Client: The target is an EexN family lipoprotein from Enterobacterales, possibly one domain of it. Target sequence: MKKSIYLISAVVLAISITACKEQKSEAWYKDHPTETYNTYSDCLKSGESSDNCEFSYRAAKMFARSDNPEISNKFTELFNKKDEIRKQLTN
The starting binder is an antibody Fv, one VH paired with one VL. Starting design: VH: QVQLLESGGGLVQPGRSLRLSCAASGFTLSSSEMHWVRQPPGKGLEWVSGSDADGSSTVYADSVKGRFTISRDSAKNSLHLQMNSLRVEDTALYYCAKADDKFVEDHGYDDYFGIWGQGTMVTVSS VL: AIRMTQSPSSLSASVGDRVTITCRASQSINSELNWYQQKPGKAPNLLIYAASILQSGVPSRFSGSGSGTDFTLTISSLQPEDFATYYCQQDQSPYITFGGGTKVEIK

Predicted complex (target, then binder):
Amino acid sequence: MKKSIYLISAVVLAISITACKEQKSEAWYKDHPTETYNTYSDCLKSGESSDNCEFSYRAAKMFARSDNPEISNKFTELFNKKDEIRKQLTN
Amino acid sequence: QVQLLESGGGLVQPGRSLRLSCAASGFTLSSSEMHWVRQPPGKGLEWVSGSDADGSSTVYADSVKGRFTISRDSAKNSLHLQMNSLRVEDTALYYCAKADDKFVEDHGYDDYFGIWGQGTMVTVSS
Amino acid sequence: AIRMTQSPSSLSASVGDRVTITCRASQSINSELNWYQQKPGKAPNLLIYAASILQSGVPSRFSGSGSGTDFTLTISSLQPEDFATYYCQQDQSPYITFGGGTKVEIK
């Protein structure tokens, strides 16, 4: 009985911990261009407005200004498609 | 209360330098994208330069690139514009502006200039 | 840089008139267009962002429409306090640009 209660409590705590989305700072996203692209792209597709979505958006703007054209072109293309991506969700 | 206050304008000769300051109150500059926008007397608005929140990314209009430098002083909570090699065409009222981003359900995040200072006048005359 | 062509450069209208101001971008800017009102001696104030979203506190007689390259600001019934200059502004590009402005004068 007590061991079963502890197992249930431990599973609930683990689920609660693993169910929480890991929050990243804007500064973290600015150091991780691949993760910034993926997170902001997912936010556009889902319509999510979380802190991670705002922070990845802000970092994506910085990457679009990058002196590295491989990075800046990638993020500029994403911003050019923003409205198209949002509209696909309504169909 | 969120406010921006520009200073450092004046009358200078062509080829000289000026340094503009923008003091922010009611918010921390390091949390916001900041810009300089100028307006020649009797004319329209012209964007000059922008800096992201931590100052790691800066952009300039072609007309000022290589002559002007945007910077932040986090200790003073202030934005600055170093203006070198000034020309008569740089004569304008210089505004400091705070960009805001807002979630729009149908668009995602979108930007605009939500807070402006009163401007500081720069006159370049021979 | 993305050029913003705003027209007309000035207009005169009577109180109660419907006023239309246009802004054209040299390339697609999706819906990344803002409208500002500037009264003499004052800093600009935001009216509309994202082409069509009215800023809080802006009277409902103001509306914006368009996407891509062609955008319109409409004042459905011009009021005396609407005497001002209006500017469009794009932020699709990191190099922000404004339209040339439209001065609205009340007859």
Which part of the target does it face?

Consultant: Every pose and every outcome discussed here is computed, not measured. The modelled site is mostly helical, with a loop at Gly47 to Ser50. It is rich in positive charge: the target's Lys30, Arg58, Lys61, Arg65, Lys82 and Arg86. Glu26, Glu54 and Asp83 add negative patches, and Tyr57 an aromatic face. The starting VH sets acids against the lysines and arginines, Phe103 against the loop and Tyr109 against Tyr57. The VL adds Glu32 at the target's Lys82 and Gln92 at its Phe79 and Asn80. Residue numbers simply count along each chain, with no antibody scheme.

Client: The first step is VH F103Y, in CDR-H3. What does adding a hydroxyl to that ring do?

Consultant: By the score, it is level with the incumbent, so the starting design stays. Phe103 packs on the target's Gly47, Glu48 and Ser49. Tyr103 keeps only the Ser49 packing but hydrogen-bonds to the backbone of Gly47. The likely reading is a trade of greasy contact for polar contact, with little net gain.

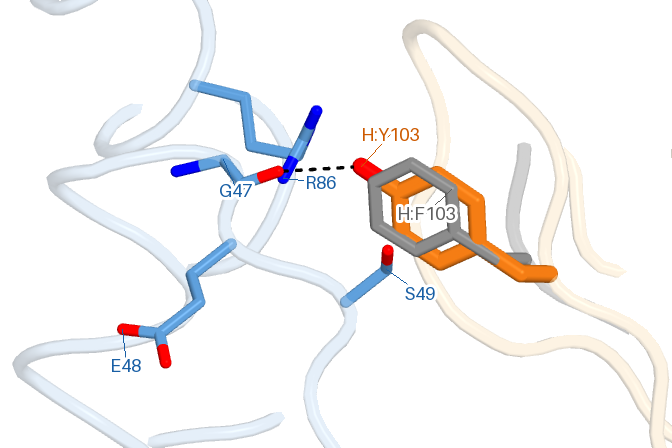
Close-up of VH F103Y near the target's Gly47, Glu48, Ser49 and Arg86, with the old side chain gray, the new one orange and target residues blue. The close-ups each come from a single predicted structure, whose polar contacts are dashed; some don't hold up in repeat predictions, and the text doesn't count them.

Client: Next come three CDR-H3 replacements on the starting design: VH D101F + F103W + D106N. Do larger aromatics change the picture?

Consultant: No real difference in binding is predicted, and the incumbent remains. Asp101 sits near the target's Glu54, a like charge, while pairing with Arg58; Phe101 packs on both instead. Trp103 spreads further than Phe103, reaching the target's Cys43 and Leu44 as well as the loop. Residue 106 barely meets Arg86 either way. Perhaps the wider packing only offsets the lost charge pair, but the three changes can't be separated.

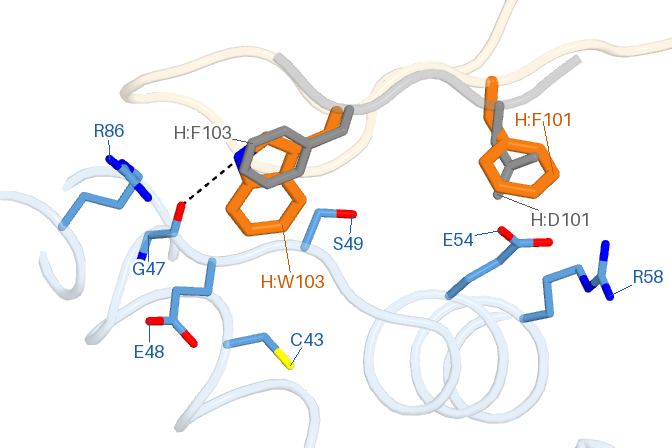
Close-up of VH D101F and F103W with the target's Cys43, Gly47, Glu48, Ser49, Glu54, Arg58 and Arg86.

Client: Still on the starting design, the next step is a single replacement in CDR-H2, VH A53N. How does it fare?

Consultant: It is superior by the score and becomes the new incumbent. Ala53 makes only a marginal contact with the target's Glu26. Asn53 hydrogen-bonds to both Glu26 and Lys30. A likely reason is that a polar amide suits a spot between an acid and a lysine, where a methyl group has nothing to offer either.

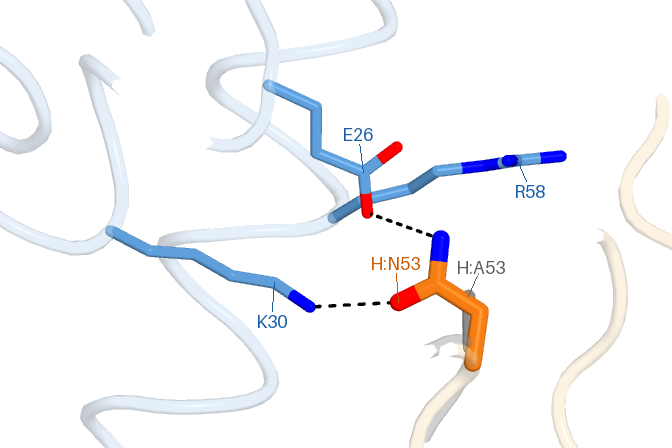
Close-up of VH A53N beside the target's Glu26, Lys30 and Arg58.

Client: With Asn53 in place, VH D101T is tried in CDR-H3. What happens when that acid becomes a small, neutral side chain?

Consultant: The replacement is expected to enhance affinity, and it is carried forward. Asp101 forms a salt bridge with the target's Arg58 but lies close to the like-charged Glu54. Thr101 gives up the charge, hydrogen-bonds to Arg58 and packs on Tyr57. Relief from repulsion at Glu54 may explain the gain. One contact goes the other way: VH Tyr109 loses its hydrogen bond to the backbone of Ser49.

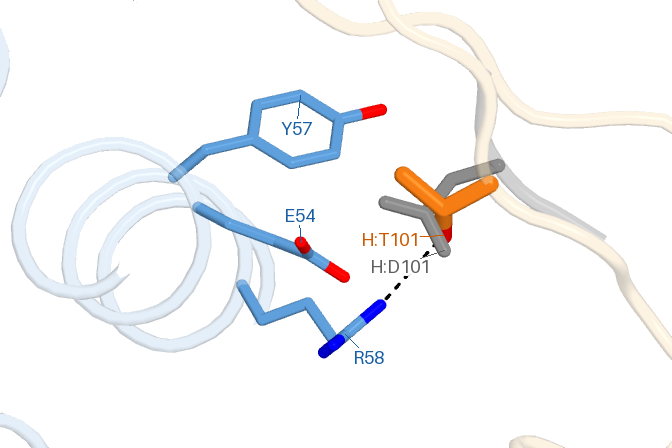
Close-up of VH D101T with the target's Glu54, Tyr57 and Arg58.

Client: The incumbent now holds Asn53 and Thr101. The next step spans both chains: VH D52Y in CDR-H2 + VH Y109H in CDR-H3 + VL E32Q in CDR-L1. What is the verdict?

Consultant: This combination is much less likely to bind, by the model, so the incumbent stands. Asp52 loses its salt bridge with the target's Lys30, and Tyr52 packs on Arg65 instead. Tyr109 packs on Ser49, Cys53, Glu54 and Tyr57; His109 keeps only the Tyr57 packing, with new hydrogen bonds to Tyr40 and Glu54. Gln32 still touches Lys82, but without a charge to pair. Lost charge pairing and lost aromatic packing are both plausible causes, and the step can't divide the blame.

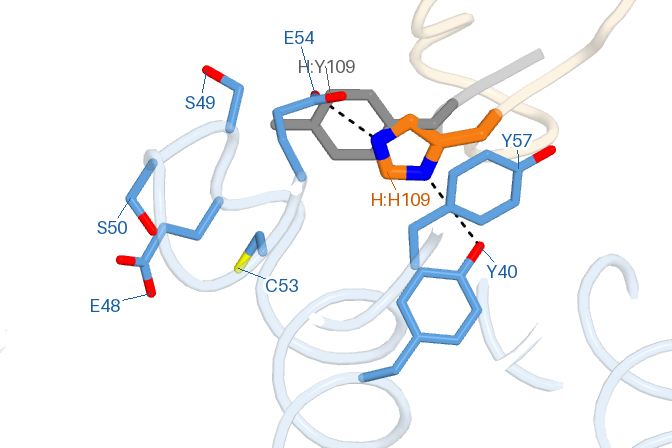
Close-up of VH Y109H with the target's Tyr40, Glu48, Ser49, Ser50, Cys53, Glu54 and Tyr57.

Client: Another trio follows: VH S57V in CDR-H2 + VH Y109R in CDR-H3 + VL N30A in CDR-L1. Does arginine do better at 109?

Consultant: Not in this company: the trio is predicted to diminish binding sharply, and the incumbent is kept. Arg109 still packs on the target's Cys53, Glu54 and Tyr57, yet loses Ser49 and the hydrogen bond to the backbone of Ser50. Ala30 can't repeat Asn30's hydrogen bond to the backbone of Phe79 and hardly meets Asp83. Val57 actually gains packing, on Arg65. The lost polar contacts are a reasonable suspect, though no single replacement is isolated.

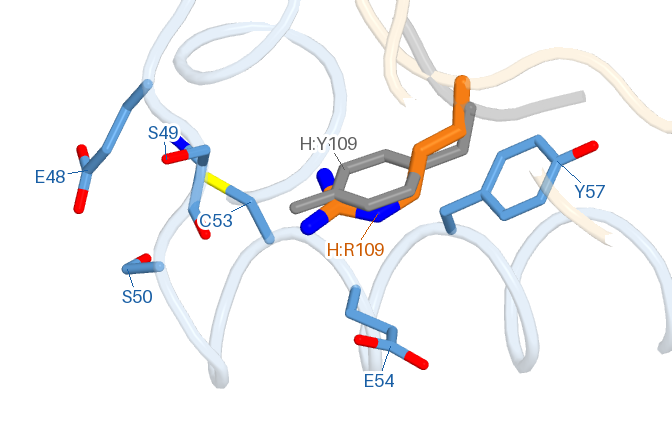
Close-up of VH Y109R with the target's Glu48, Ser49, Ser50, Cys53, Glu54 and Tyr57.

Client: Now aromatics go into the light chain: VH F103Y + VL N30F in CDR-L1 + VL Q92F in CDR-L3. Does the added ring surface help?

Consultant: By the score, the set is far inferior to the incumbent, which does not change. Asn30 and Gln92 both hydrogen-bond to the backbone of the target's Phe79, and Gln92 also to the Asn80 side chain. Phe30 packs on Thr76 and Phe79 instead, while Phe92 shifts to Lys61, Ala64 and Arg65. Swapping amides for rings probably leaves polar groups unsatisfied, but this step alone can't say which ring matters more.

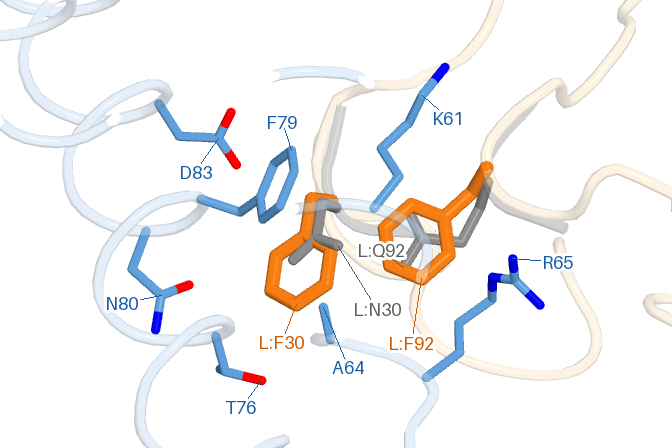
Close-up of VL N30F and Q92F, with the old binder laid onto the new pose, near the target's Lys61, Ala64, Arg65, Thr76, Phe79, Asn80 and Asp83.

Client: The next step takes VL Q92F by itself, on the same incumbent. What does it show?

Consultant: Phenylalanine here is expected to reduce affinity, so Gln92 is retained. Phe92 does pack on the target's Phe79 and Asn80, but it has no way to replace the hydrogen bonds of Gln92 to the Phe79 backbone and to Asn80. That loss is the likeliest cost. VH His107 and Tyr109 also lose their backbone hydrogen bonds to Lys82 in this pose.

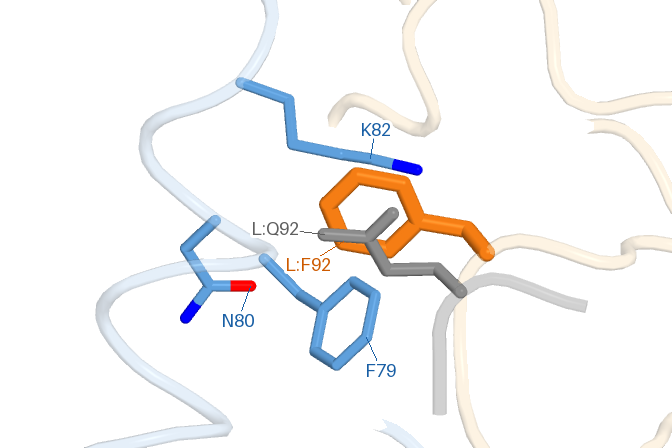
Close-up of VL Q92F with the target's Phe79, Asn80 and Lys82.

Client: VH F103Y returns alone, this time on the incumbent with Asn53 and Thr101. Does the new background matter?

Consultant: Not noticeably: the model finds it about as likely to bind as the incumbent, which stays. Phe103 now packs on the target's Glu48 and Ser49. Tyr103 keeps Ser49, drops Glu48 and hydrogen-bonds to the backbone of Gly47. It looks like the same near-even exchange of packing for polarity as before.

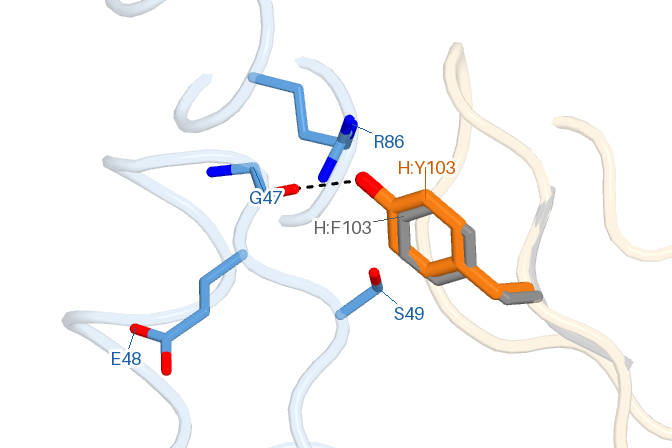
Close-up of VH F103Y with the target's Gly47, Glu48, Ser49 and Arg86.

Client: Next is a mixed step: VH N53L in CDR-H2 + VH F103G in CDR-H3 + VL D91E in CDR-L3. How does it rank?

Consultant: It is predicted to diminish binding severely, and the incumbent holds. Asn53's hydrogen bonds to the target's Glu26 and Lys30 are beyond a leucine, and glycine has no side chain to match Phe103's packing on Glu48 and Ser49. Those are likely costs, but the model places none of the three new residues reliably, so the contacts can't settle the cause. Glu91 keeps the charge of Asp91, and its part is unknown.

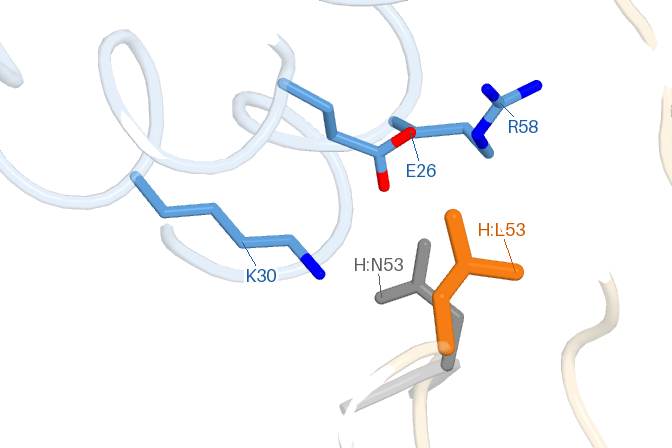
Close-up of VH N53L with the target's Glu26, Lys30 and Arg58.

Client: VH E105Q is a single CDR-H3 replacement that removes a negative charge. Is that charge needed?

Consultant: Apparently not: predicted binding is essentially unchanged, and the incumbent keeps Glu105. In the incumbent's pose, Glu105 only grazes the target's Arg86. Gln105 forms a hydrogen bond to Arg86 through its backbone, not its side chain. The side chain's charge therefore probably counts for little here.

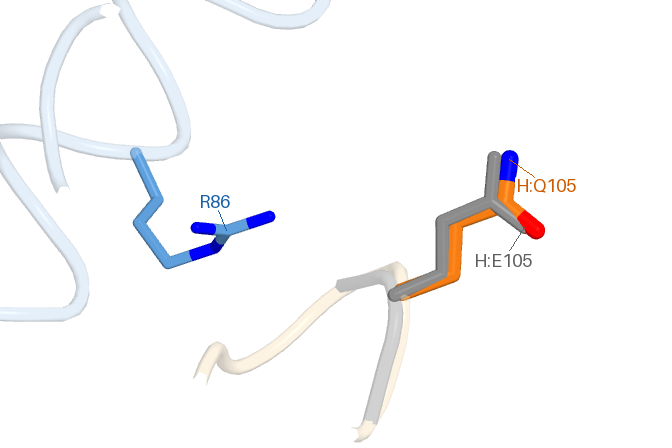
Close-up of VH E105Q with the target's Arg86.

Client: The following step touches three VH loops: E33G in CDR-H1 + V59K in CDR-H2 + D106M in CDR-H3. What does the model say?

Consultant: The triple is far less likely to bind than the incumbent, which is unchanged. Glu33 forms salt bridges with the target's Lys61 and Arg65; Gly33 makes no lasting contact. Lys59 leaves Arg65, where Val59 packs, and pairs with Asp67. Met106 finds no stable partner. VL Asp91 picks up a salt bridge with Arg65, evidently not enough to compensate. Losing the acid at 33 is a likely cost, but it isn't isolated.

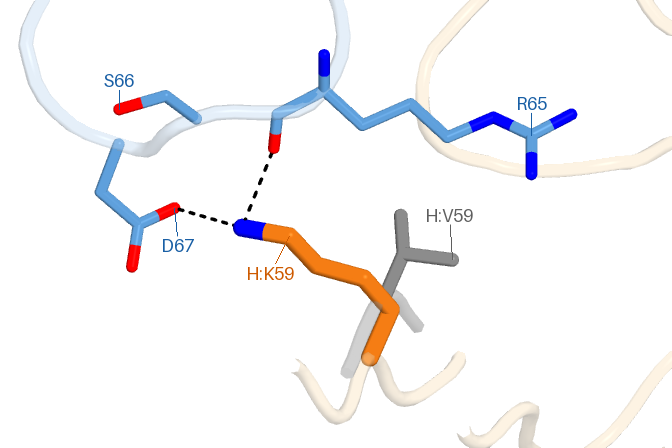
Close-up of VH V59K with the target's Arg65, Ser66 and Asp67.

Client: Then VH K102R + VH D106E, both in CDR-H3, join VL P94K in CDR-L3. Does this set do any better?

Consultant: It is superior by the score and becomes the incumbent, with all three replacements carried forward. Residue 102 has no steady contact before or after, and residue 106 barely reaches the target's Arg86 in either form. The visible change is at 94: Pro94 packs on Ala64 and Arg65, while Lys94 keeps Arg65, hydrogen-bonds to it through its own backbone, and reaches the Ser66 backbone with its side chain. VL Asp91 also gains a salt bridge with Arg65. Added polar contact may explain the gain, but no step tests Lys94 alone.

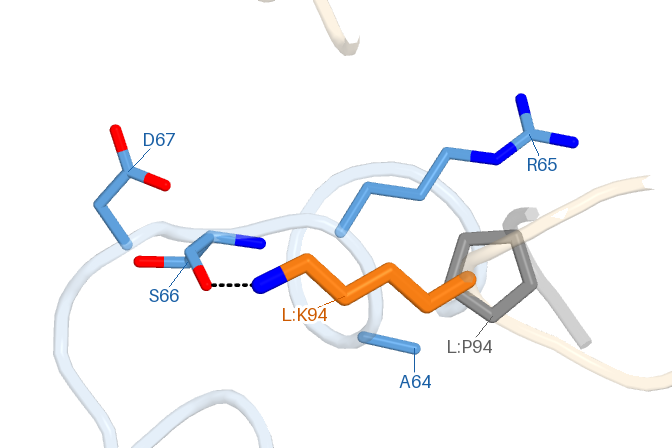
Close-up of VL P94K with the target's Ala64, Arg65, Ser66 and Asp67.

Client: On that updated incumbent, three CDR-H3 replacements come together: VH F103Y + H107I + D110E. Where does this land?

Consultant: It sits level with the incumbent by the score, so nothing is carried forward. Tyr103 again trades Glu48 packing for a hydrogen bond to the backbone of the target's Gly47. Glu110 preserves Asp110's salt bridge with Lys82, as its equal charge would suggest. Ile107 loses a backbone hydrogen bond to Lys82, and Glu105 loses one to Arg86. The contacts don't show why those losses leave the ranking unmoved.

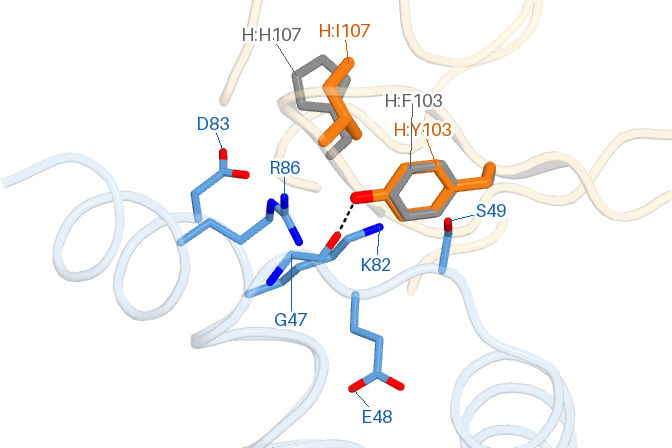
Close-up of VH F103Y and H107I with the target's Gly47, Glu48, Ser49, Lys82, Asp83 and Arg86.

Client: VL Q92F is tested once more, now with Lys94 nearby. Is phenylalanine any more welcome?

Consultant: The model still rates it less likely to bind, and the incumbent retains Gln92. The glutamine's hydrogen bonds to the Phe79 backbone and to Asn80 disappear, and Phe92 merely brushes the target's Asn80. A ring can't satisfy those polar partners, which is the probable reason. Asp91's salt bridge with Arg65 and Lys94's hydrogen bond to the Ser66 backbone vanish too.

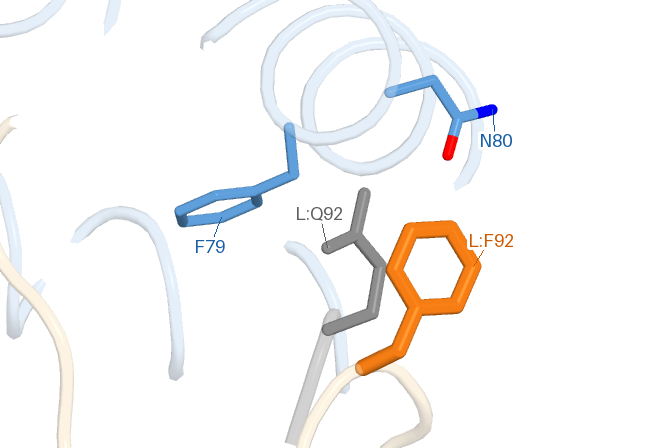
Close-up of VL Q92F with the target's Phe79 and Asn80.

Client: CDR-H2 gets a triple replacement: VH D52G + S56L + V59N. What is the effect?

Consultant: The triple is expected to reduce affinity, and the incumbent stays. Asp52's salt bridge with the target's Lys30 is gone, with Gly52 only just in reach. Leu56 has no steady contact, whereas Asn59 packs on Arg65. VH Asp54 and Asp111 also lose their salt bridges, with Lys30 and Lys61. Weaker charge pairing is the simplest explanation, though the share of each replacement is unresolved.

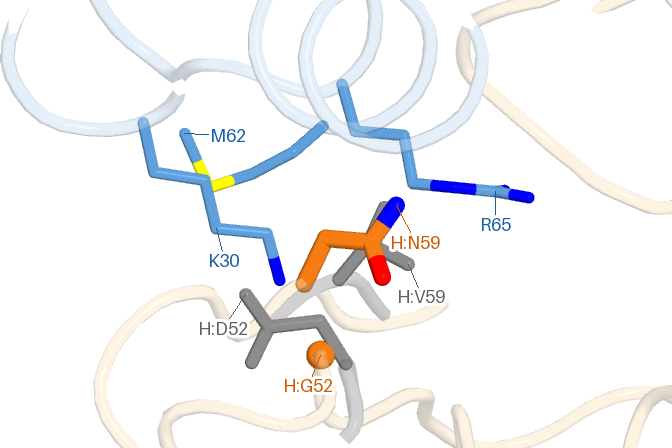
Close-up of VH D52G and V59N with the target's Lys30, Met62 and Arg65.

Client: The next step is VH D110E + VL N30W in CDR-L1 + VL D91V in CDR-L3. How does it compare?

Consultant: It is far inferior by the score, and the incumbent is untouched. Glu110 keeps the salt bridge with the target's Lys82. Trp30 packs on Phe79 and Asn80 but loses Asn30's hydrogen bond to the Phe79 backbone. Val91 gives up salt bridges with Lys61 and Arg65, keeping only a backbone hydrogen bond to Lys61. Lost polar and charged contacts in the VL probably weigh most, without showing which replacement dominates.

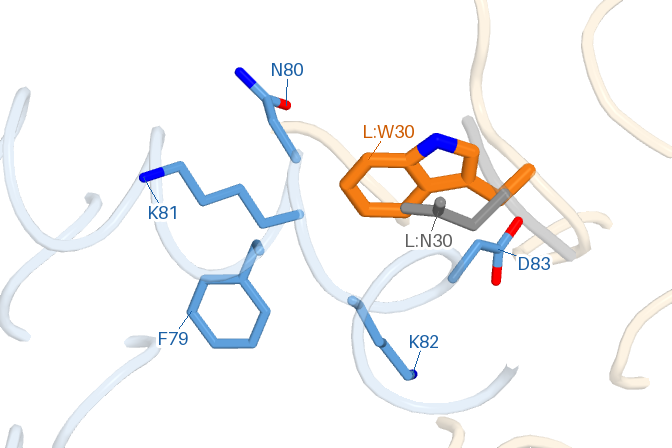
Close-up of VL N30W with the target's Phe79, Asn80, Lys81, Lys82 and Asp83.

Client: That closes the run. Which design ends up best?

Consultant: The best is the incumbent set by VH K102R + D106E + VL P94K, on top of VH A53N and D101T. It is predicted to boost binding greatly over the starting design, though confidence in its modelled interface is only moderate. Final design: VH: QVQLLESGGGLVQPGRSLRLSCAASGFTLSSSEMHWVRQPPGKGLEWVSGSDNDGSSTVYADSVKGRFTISRDSAKNSLHLQMNSLRVEDTALYYCAKADTRFVEEHGYDDYFGIWGQGTMVTVSS VL: AIRMTQSPSSLSASVGDRVTITCRASQSINSELNWYQQKPGKAPNLLIYAASILQSGVPSRFSGSGSGTDFTLTISSLQPEDFATYYCQQDQSKYITFGGGTKVEIK

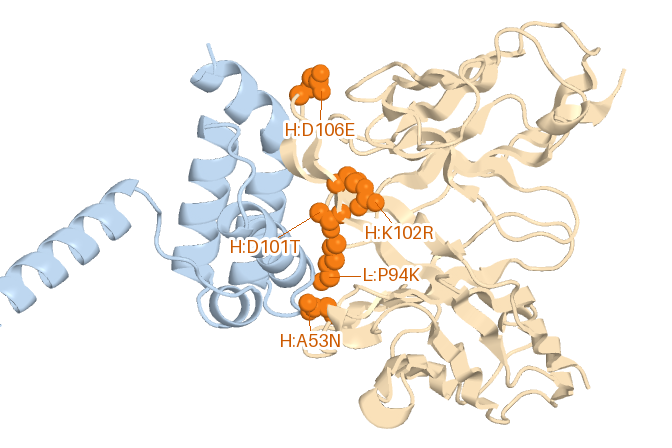
The whole final complex, with the target pale blue, the binder pale orange and the side chains that differ from the start shown as orange spheres.

Client: What does this target want from a binder, then?

Consultant: The predictions favor acids facing its lysines and arginines: VH Asp52 and Asp54 at Lys30, Glu33 at Arg65, Asp110 at Lys82 and Asp111 at Lys61, with VL Glu32 at Lys82 and Asp91 at Lys61 and Arg65. Steps that neutralize 33, 52, 32 or 91 all rank lower, but always in combinations; 54 and 111 are never replaced.

Near the target's own acids, neutral polar groups look better. Asn53 suits the Glu26 and Lys30 pair, and Thr101 suits the neighborhood of Glu54; each gains as a single replacement. At VL 92, keep an amide: phenylalanine alone loses on two backgrounds. VL Asn30 looks similar, since alanine, phenylalanine and tryptophan all appear in losing sets, though never alone.

At VH 109, tyrosine is the safest choice, because histidine and arginine both sit in sets that rank far lower. VH 103 accepts phenylalanine or tyrosine about equally, and tryptophan is tolerated in one combination; glycine appears only in a failing set. VL Lys94 is promising but unproven by itself.

What to avoid, then, is giving up an acid that faces a lysine or arginine, placing one beside Glu54, or trading the VL amides for greasy bulk. More packing doesn't reliably repay a lost polar contact here.